The target was the sugar 3,4-ketoisomerase QdtA cupin domain-containing protein from Adhaeribacter.

Target sequence: MLEPRIWEPEPVLFAADFAGDKNRGYLVSTQQAANLPFTIRRVFWSFGMREDLNKGEHAHRLDQKILVALQGQVVIQTETTQIRQFNLDSPFQALYVPALCWIKLRYSPASILLAFSSTDYAEADYIRNYAEFKQLRQLRNL

Starting minibinder: MNLSEEEAKEMMEEAREMKKEAKEEGDEEKYSEAILMAAFAIVNLVFVGALPNYPGDFDAEDQ

Computed backbone of the complex, before any changes:
Amino acid sequence: MLEPRIWEPEPVLFAADFAGDKNRGYLVSTQQAANLPFTIRRVFWSFGMREDLNKGEHAHRLDQKILVALQGQVVIQTETTQIRQFNLDSPFQALYVPALCWIKLRYSPASILLAFSSTDYAEADYIRNYAEFKQLRQLRNL
Amino acid sequence: MNLSEEEAKEMMEEAREMKKEAKEEGDEEKYSEAILMAAFAIVNLVFVGALPNYPGDFDAEDQ
């Protein structure tokens, strides 16, 4: 028996098919979304034009994300209690990123990352100072 | 199994309309369905090479 997927406040890589096919299209995505720890509020996409630049370098107070590399490769470093690294190189796998998780991303050339967010965009939700991130996690016993 | 570029663009327009209706009705399930419809369309635009070479945000097109 495979262990059930755990949606604790830790990043997790999981199999997903948000691409679906024409006959079952977004209906398949809707069924997969029912198993997510949040209701999707926002979708956006980003590009890697220069592979040697780190992107992200922030955490969110409340926002959660699901990340999918639709094309190319995106390497994502996450930090909660521990630092982990994930390599997204298939549109059939996704990374869940919980709130209070520091991320850094590196894109391969011409890569495309699709992102689902649990909240609307809010600058107040960003933590862009790493020391503040670490302090907040400690205050919350995380 | 792919949508054509035109079919994907039409689906995006349907998703935008569905999102607008969901906001007016206060229907969170319909709102999420609209976002998923948009995501499917975006994936298909990537497949046919029609997605712009710069970042985008489905909600930003409401501005």

All structures and outcomes here reflect how a structure prediction model saw the interface, and none was measured in a laboratory.

## Variant 1

Glu7→Leu/Leu51→Lys changed a residue in the binder's first helix that formed a salt bridge with target Lys22, and one in its C-terminal loop that lay against target Trp45, Phe47 and Ile112. The variant came out behind the starting design in the prediction, with no reliable pose. Losing the ion pair or putting a charge on that hydrophobic patch could each explain this. The starting design remained the reference.

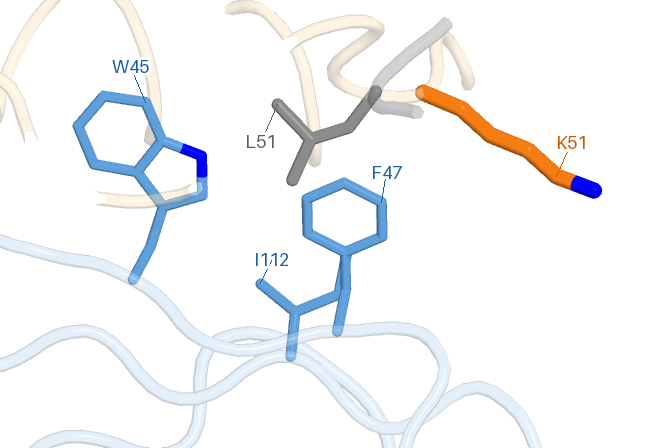
Leu51→Lys beside target Trp45, Phe47 and Ile112, with the old side chain gray, the new one orange and target residues blue. Only one of the repeated predictions is pictured each time, with dashes for its possible hydrogen bonds; the discussion ignores those that don't recur across predictions.

## Variant 2

In Met37→Val/Asn53→Lys, the second-helix methionine had rested on target Tyr26, while the loop asparagine had grazed target Phe47 and Met49. Predicted affinity increased, and this became the reference. Neither new side chain did much at the interface, but binder Leu36 now met target Ile40, Pro55 met target Phe47, and binder Phe40 traded target Tyr26 for Gly20. A subtle reseating may have helped.

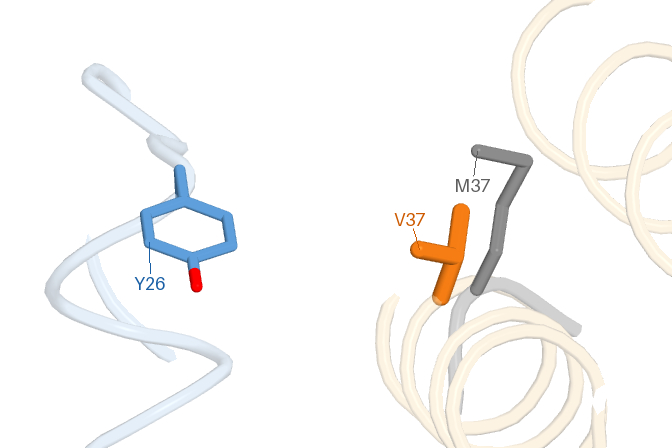
Met37→Val with target Tyr26.

## Variant 3

Phe40→Val/Leu51→Glu replaced a second-helix ring lying on target Ala19 and Gly20, along with the leucine on the target's Trp45 patch. Predicted affinity decreased sharply, and the model could not place the binder with confidence. Both charged replacements for Leu51 had now fared poorly, suggesting a need for a nonpolar residue, though neither was tested alone.

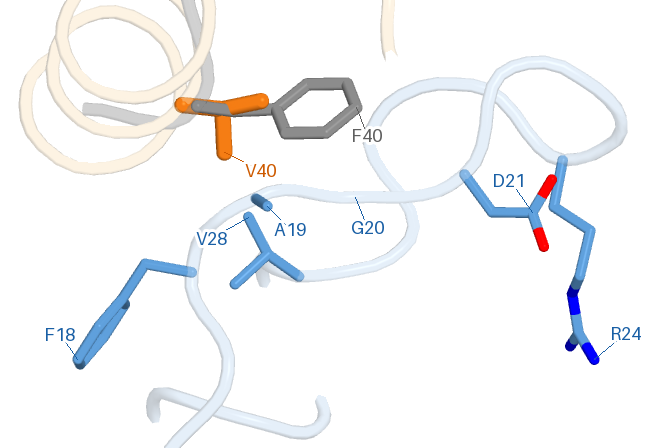
Phe40→Val among target Phe18, Ala19, Gly20 and Val28.

## Variant 4

Ile35→Thr/Phe47→Val altered the second helix where binder Ile35 touched target Ile40 and Val43, and binder Phe47 touched target Ala19 and Pro91. The prediction put this variant far behind, without a dependable pose. Threonine keeps isoleucine's branching but is smaller and polar, so it may have covered its hydrophobic site poorly. The smaller residue at 47 could also have contributed.

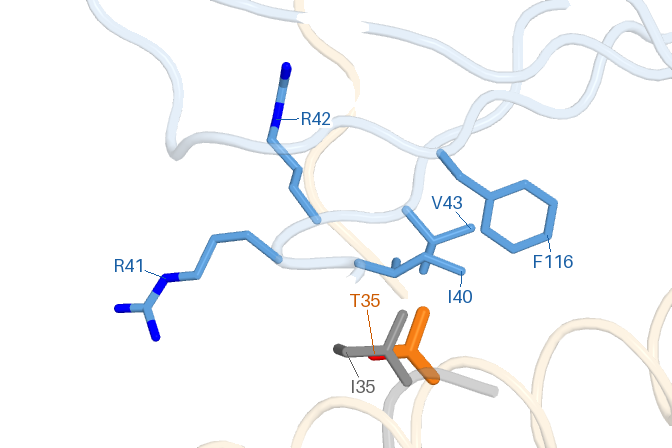
Ile35→Thr near target Ile40, Arg41, Val43 and Phe116.

## Variant 5

Phe40→Leu/Gly56→Phe removed the ring on target Ala19 and Gly20 and enlarged a loop glycine whose backbone hydrogen-bonded to that of target Trp45. The result was a large decrease in predicted affinity. Leu40 reached target Leu27 and Phe56 leaned on Trp45, but the backbone bond was gone, as was Pro55's contact with target Phe47. Added bulk probably disturbed the loop's fit along the target strand.

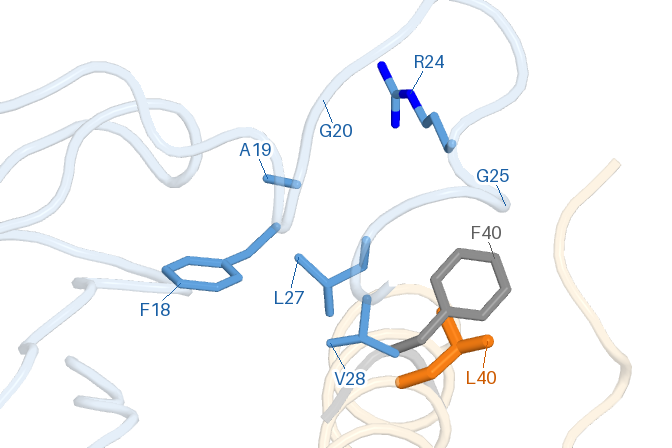
Phe40→Leu near target Ala19, Gly20 and Leu27.

## Variant 6

Tyr31→Lys/Phe47→Lys exchanged second-helix aromatics that had rested on target Arg41 and on target Ala19 and Pro91, respectively. This pair came out behind in the prediction. Lys31 formed a salt bridge with target Asp120, while Lys47 only brushed Ala19. The new ion pair apparently did not make up for the lost ring contacts.

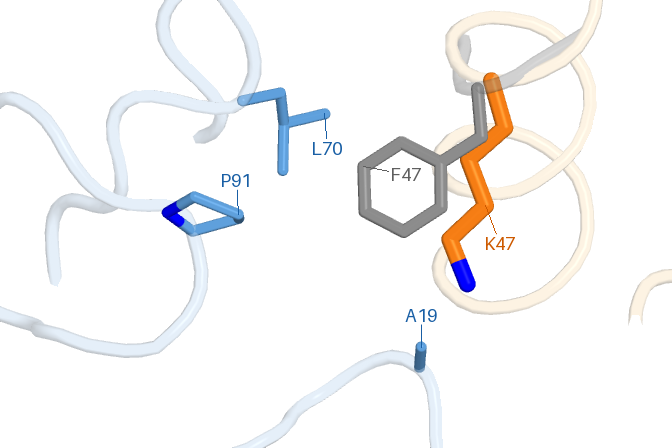
Phe47→Lys with target Ala19, Leu70 and Pro91.

## Variant 7

Glu7→Gln/Val43→Asp neutralized the binder's partner for target Lys22 and charged a second-helix position nestled among target Phe18, Ala19 and Leu70. Predicted affinity decreased steeply, and no credible pose emerged. The aspartate was the likelier culprit, because burying a carboxylate among nonpolar groups strips away its water with little in return.

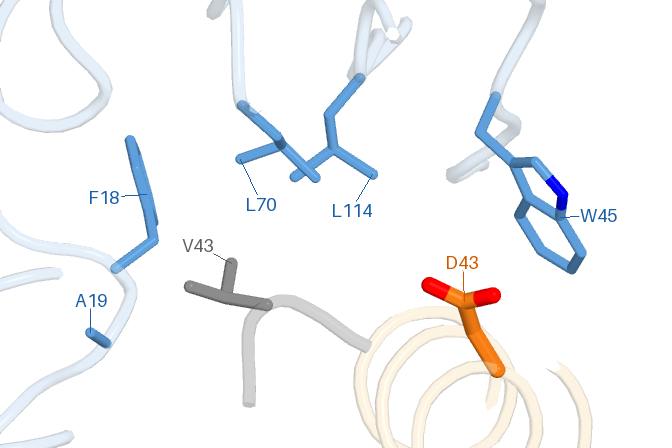
Val43→Asp, overlaid on the reference pose, among target Phe18, Ala19, Trp45, Leu70 and Leu114.

## Variant 8

Glu7→Arg/Glu14→Val/Glu33→Lys/Pro52→Ser came next. Binder Glu7 had paired with target Lys22, Glu14 had no lasting contact, and Glu33 and Pro52 had skimmed target Tyr26 and Phe47, respectively. The variant finished far behind in the prediction, its placement uncertain. Arg7 might have repelled Lys22, and the shift in charge might have unsettled the binder's own helices.

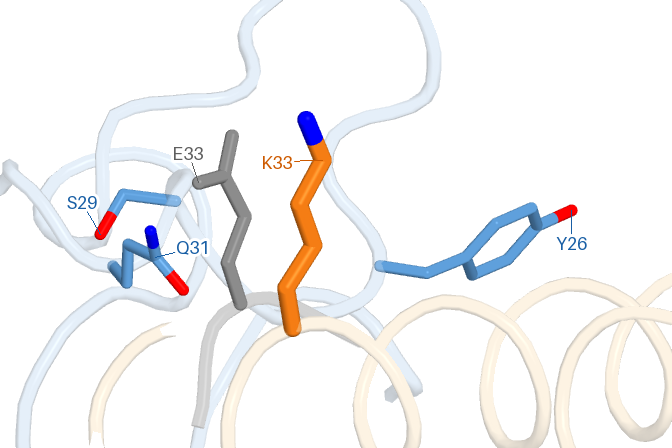
Glu33→Lys near target Tyr26, Ser29 and Gln31.

## Variant 9

Glu7→Met/Glu28→His/Leu36→Glu/Tyr54→Met affected the bridge to target Lys22, a light contact with target Thr39 and Arg41, packing against target Phe18, Ala33 and Ile40, and a backbone hydrogen bond to target Trp45, in that order. Predicted affinity decreased greatly, with no trustworthy pose. A charge in binder Leu36's nonpolar niche was a plausible cause, but could not be separated from the rest.

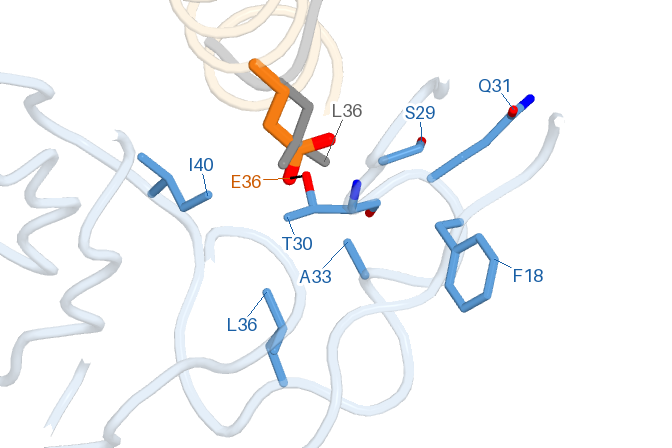
Leu36→Glu near target Phe18, Ala33 and Ile40.

## Variant 10

Tyr31→Asn/Glu33→Ser shortened the binder side chain lying on target Arg41 and another at the fringe of target Tyr26. The prediction left it far behind the reference and gave no settled pose. Since Glu33 did so little, the missing tyrosine seemed the better explanation: a ring can lie along an arginine in a way that asparagine cannot.

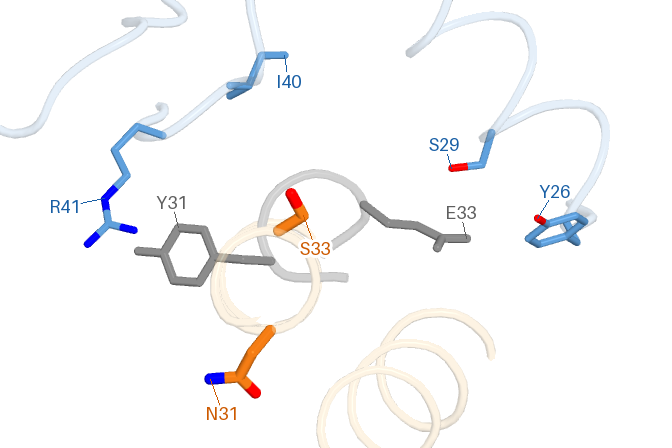
Tyr31→Asn/Glu33→Ser, overlaid on the reference pose, with target Tyr26, Ser29, Ile40 and Arg41.

## Variant 11

Gly56→Phe/Asp57→Phe changed the loop where the glycine bonded to target Trp45's backbone and the aspartate paired with target Arg42 while touching Phe44. Predicted affinity decreased. Phe56 lay against Trp45 and Phe57 scarcely reached it, while the backbone bond and salt bridge disappeared. Extra hydrophobic surface seemed a poor substitute for those polar interactions.

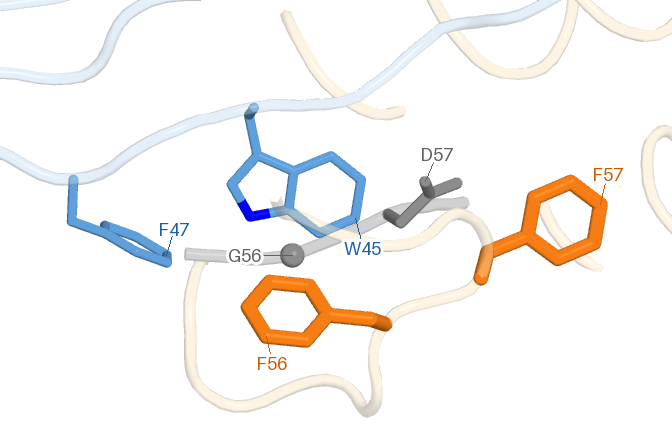
Gly56→Phe/Asp57→Phe beside target Trp45 and Phe47, with the old binder overlaid on the new pose.

## Variant 12

Phe40→Leu/Val43→Leu/Val46→Ile/Gly56→Phe repeated variant 5's mutations and also enlarged the binder valines that shared target Leu70, with Val43 also touching target Phe18 and Ala19, and Val46 target Ile112. It came out far behind in the prediction, lacking a convincing pose. Crowding was possible, but the repeated pair had already done badly without the valine changes.

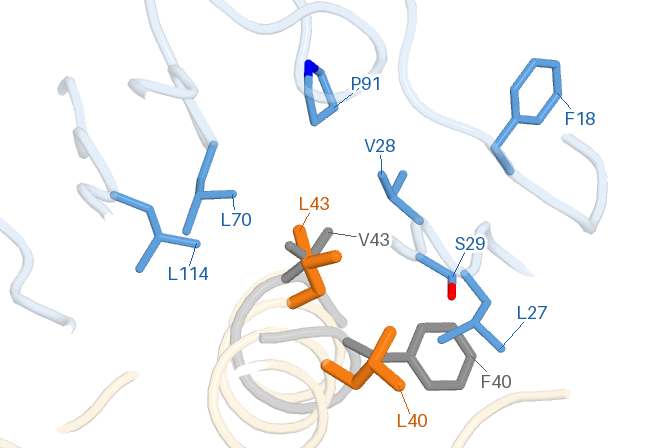
Phe40→Leu/Val43→Leu with target Phe18, Leu27, Leu70 and Leu114.

## Variant 13

Met12→Tyr/Phe40→Asp/Ile42→Val/Phe47→Lys spanned both helices. Binder Met12 had no stable contact, Phe40 lay on target Ala19 and Gly20, Ile42 on target Trp45, and Phe47 on target Ala19 and Pro91. The combination came out ahead in the prediction and became the reference.

Asp40 now sat against target Leu27, and Lys47 hydrogen-bonded to the backbone of Ala19 and Gly20. Val42 kept the Trp45 contact, Tyr12 just reached that ring, and binder Pro55 gained a backbone bond to the same residue. The target loop's exposed backbone may suit polar partners. Still, Lys47 had made no such bonds in variant 6, so its value probably depended on the accompanying mutations.

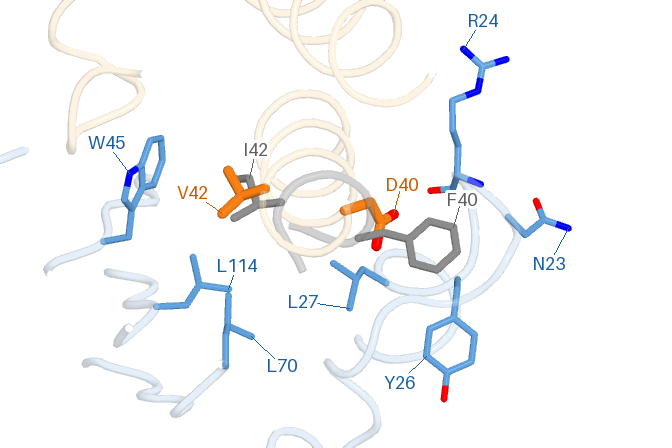
Phe40→Asp/Ile42→Val with target Tyr26, Leu27, Trp45 and Leu70.

## Variant 14

Ala38→Val/Asp40→Glu enlarged second-helix residues that had grazed target Val43 and rested on target Leu27, respectively. Despite the conservative chemistry, predicted affinity decreased sharply. The pose shifted, with Val38 pressing on target Val43 and Glu40 moving to target Tyr26. Binder Asp62 gained a salt bridge to target Arg42, but Lys47 lost its bond to Ala19 and Leu51 left target Phe47. The helix probably lacked room for the added bulk.

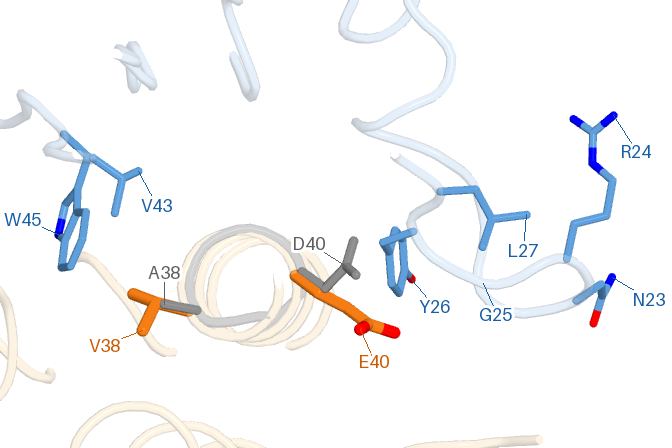
Ala38→Val/Asp40→Glu near target Tyr26, Leu27, Val43 and Trp45.

## Variant 15

In Tyr31→Lys/Val42→Leu/Gly56→Leu/Phe58→Leu, binder Tyr31 had lain on target Arg41 and Val42 on target Trp45. Gly56 and Phe58 had bonded backbone to backbone with target Trp45 and Val43, and the Phe58 ring had also covered that valine. The variant fell far behind in the prediction and could not be docked reliably. Disturbing both helix and loop along one target strand was probably too much.

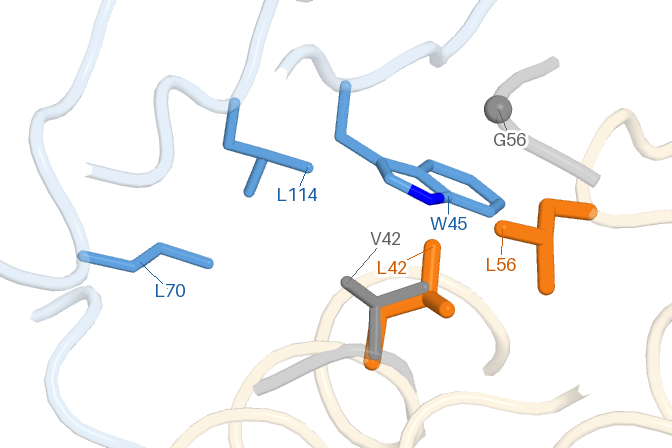
Val42→Leu/Gly56→Leu, overlaid on the reference pose, beside target Trp45, Leu70 and Leu114.

## Variant 16

Val37→Met/Pro52→Asp restored the original residue at a helix position now without a steady contact, and replaced a loop proline touching target Phe47. Predicted affinity increased, making this the reference. Met37 found no lasting partner, and Asp52 stayed against Phe47. Binder Tyr12 settled onto target Trp45 and Tyr31 bonded to target Arg41's backbone, although Leu51 lost target Ile112. The benefit looked indirect, and the mutated residues' own contacts did not explain it.

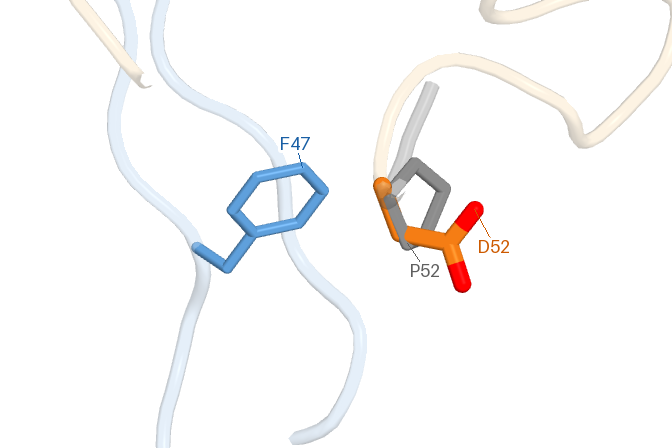
Pro52→Asp beside target Phe47.

## Variant 17

Met11→Ile/Glu33→His/Asp52→Glu/Gly56→Ile changed two helix residues without stable contacts, the aspartate on target Phe47 and the glycine bonded to target Trp45. In the prediction it came out behind. Ile11 stayed clear of the target, His33 brushed target Thr30, and Glu52 remained on Phe47. Ile56 kept the backbone bond and touched both Trp45 and Phe47, yet the Tyr12 packing and the backbone bonds from Tyr31 and Pro55 were lost. Bulk at 56 may again have displaced its neighbors.

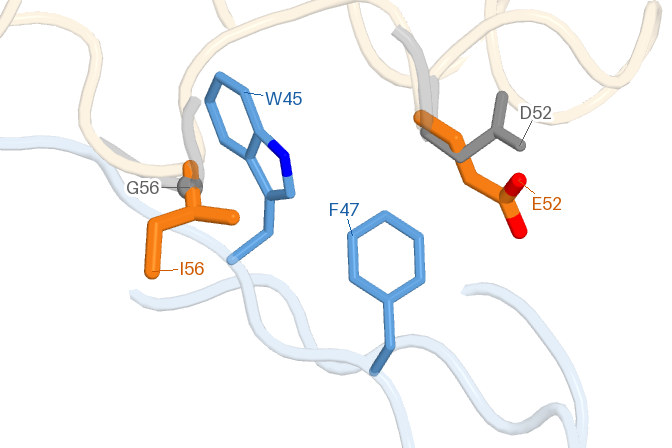
Asp52→Glu/Gly56→Ile beside target Trp45 and Phe47.

## What the predictions favor

Variant 16 was the best design, far ahead of the start in the prediction and with a confidently modelled interface. It carried Met12→Tyr/Phe40→Asp/Ile42→Val/Phe47→Lys/Pro52→Asp/Asn53→Lys.

Final sequence: MNLSEEEAKEMYEEAREMKKEAKEEGDEEKYSEAILMAADAVVNLVKVGALDKYPGDFDAEDQ

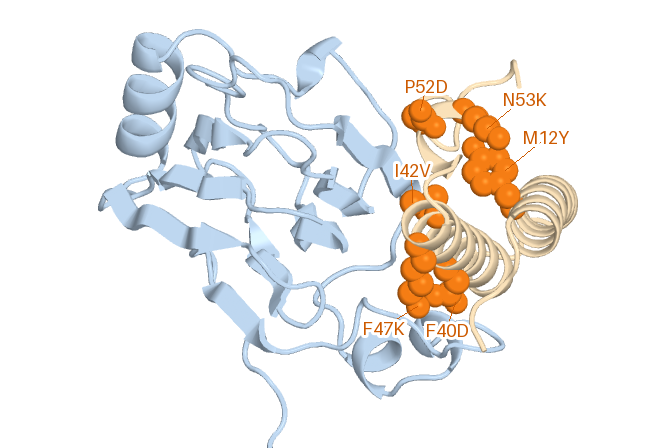
The final complex, with the target pale blue, the binder pale orange and side chains differing from the start as orange spheres.

Because mutations always came in groups, preferences at single positions remain inferences. The predictions favored a compact, nonpolar face on the binder's second helix: Ile35 against target residues 40 to 43, Ala39 on target Phe116, Val42 on target Trp45, and Val43 and Val46 on target Leu70. Around it, they favored aromatic Tyr31 and acidic Glu28 at target Arg41, and Tyr12 on Trp45. Short, polar Asp40 and long, basic Lys47 bonded to the backbone of target Leu27 and Ala19, respectively.

In the binder's loop, they favored hydrophobic Leu51 on target Trp45 and Phe47, backbone pairing from Gly56 and Phe58 to the target strand, and acidic Asp57 opposite target Arg42.

The changes to avoid, on these predictions, were charges at binder positions 36, 43 or 51, added bulk at 38 or 56, lengthening Asp40, and losing the Tyr31 ring. Every variant replacing Glu7 also fell behind, although its salt bridge was absent from the final interface. New contacts generally failed to pay when they came at the expense of existing backbone hydrogen bonds.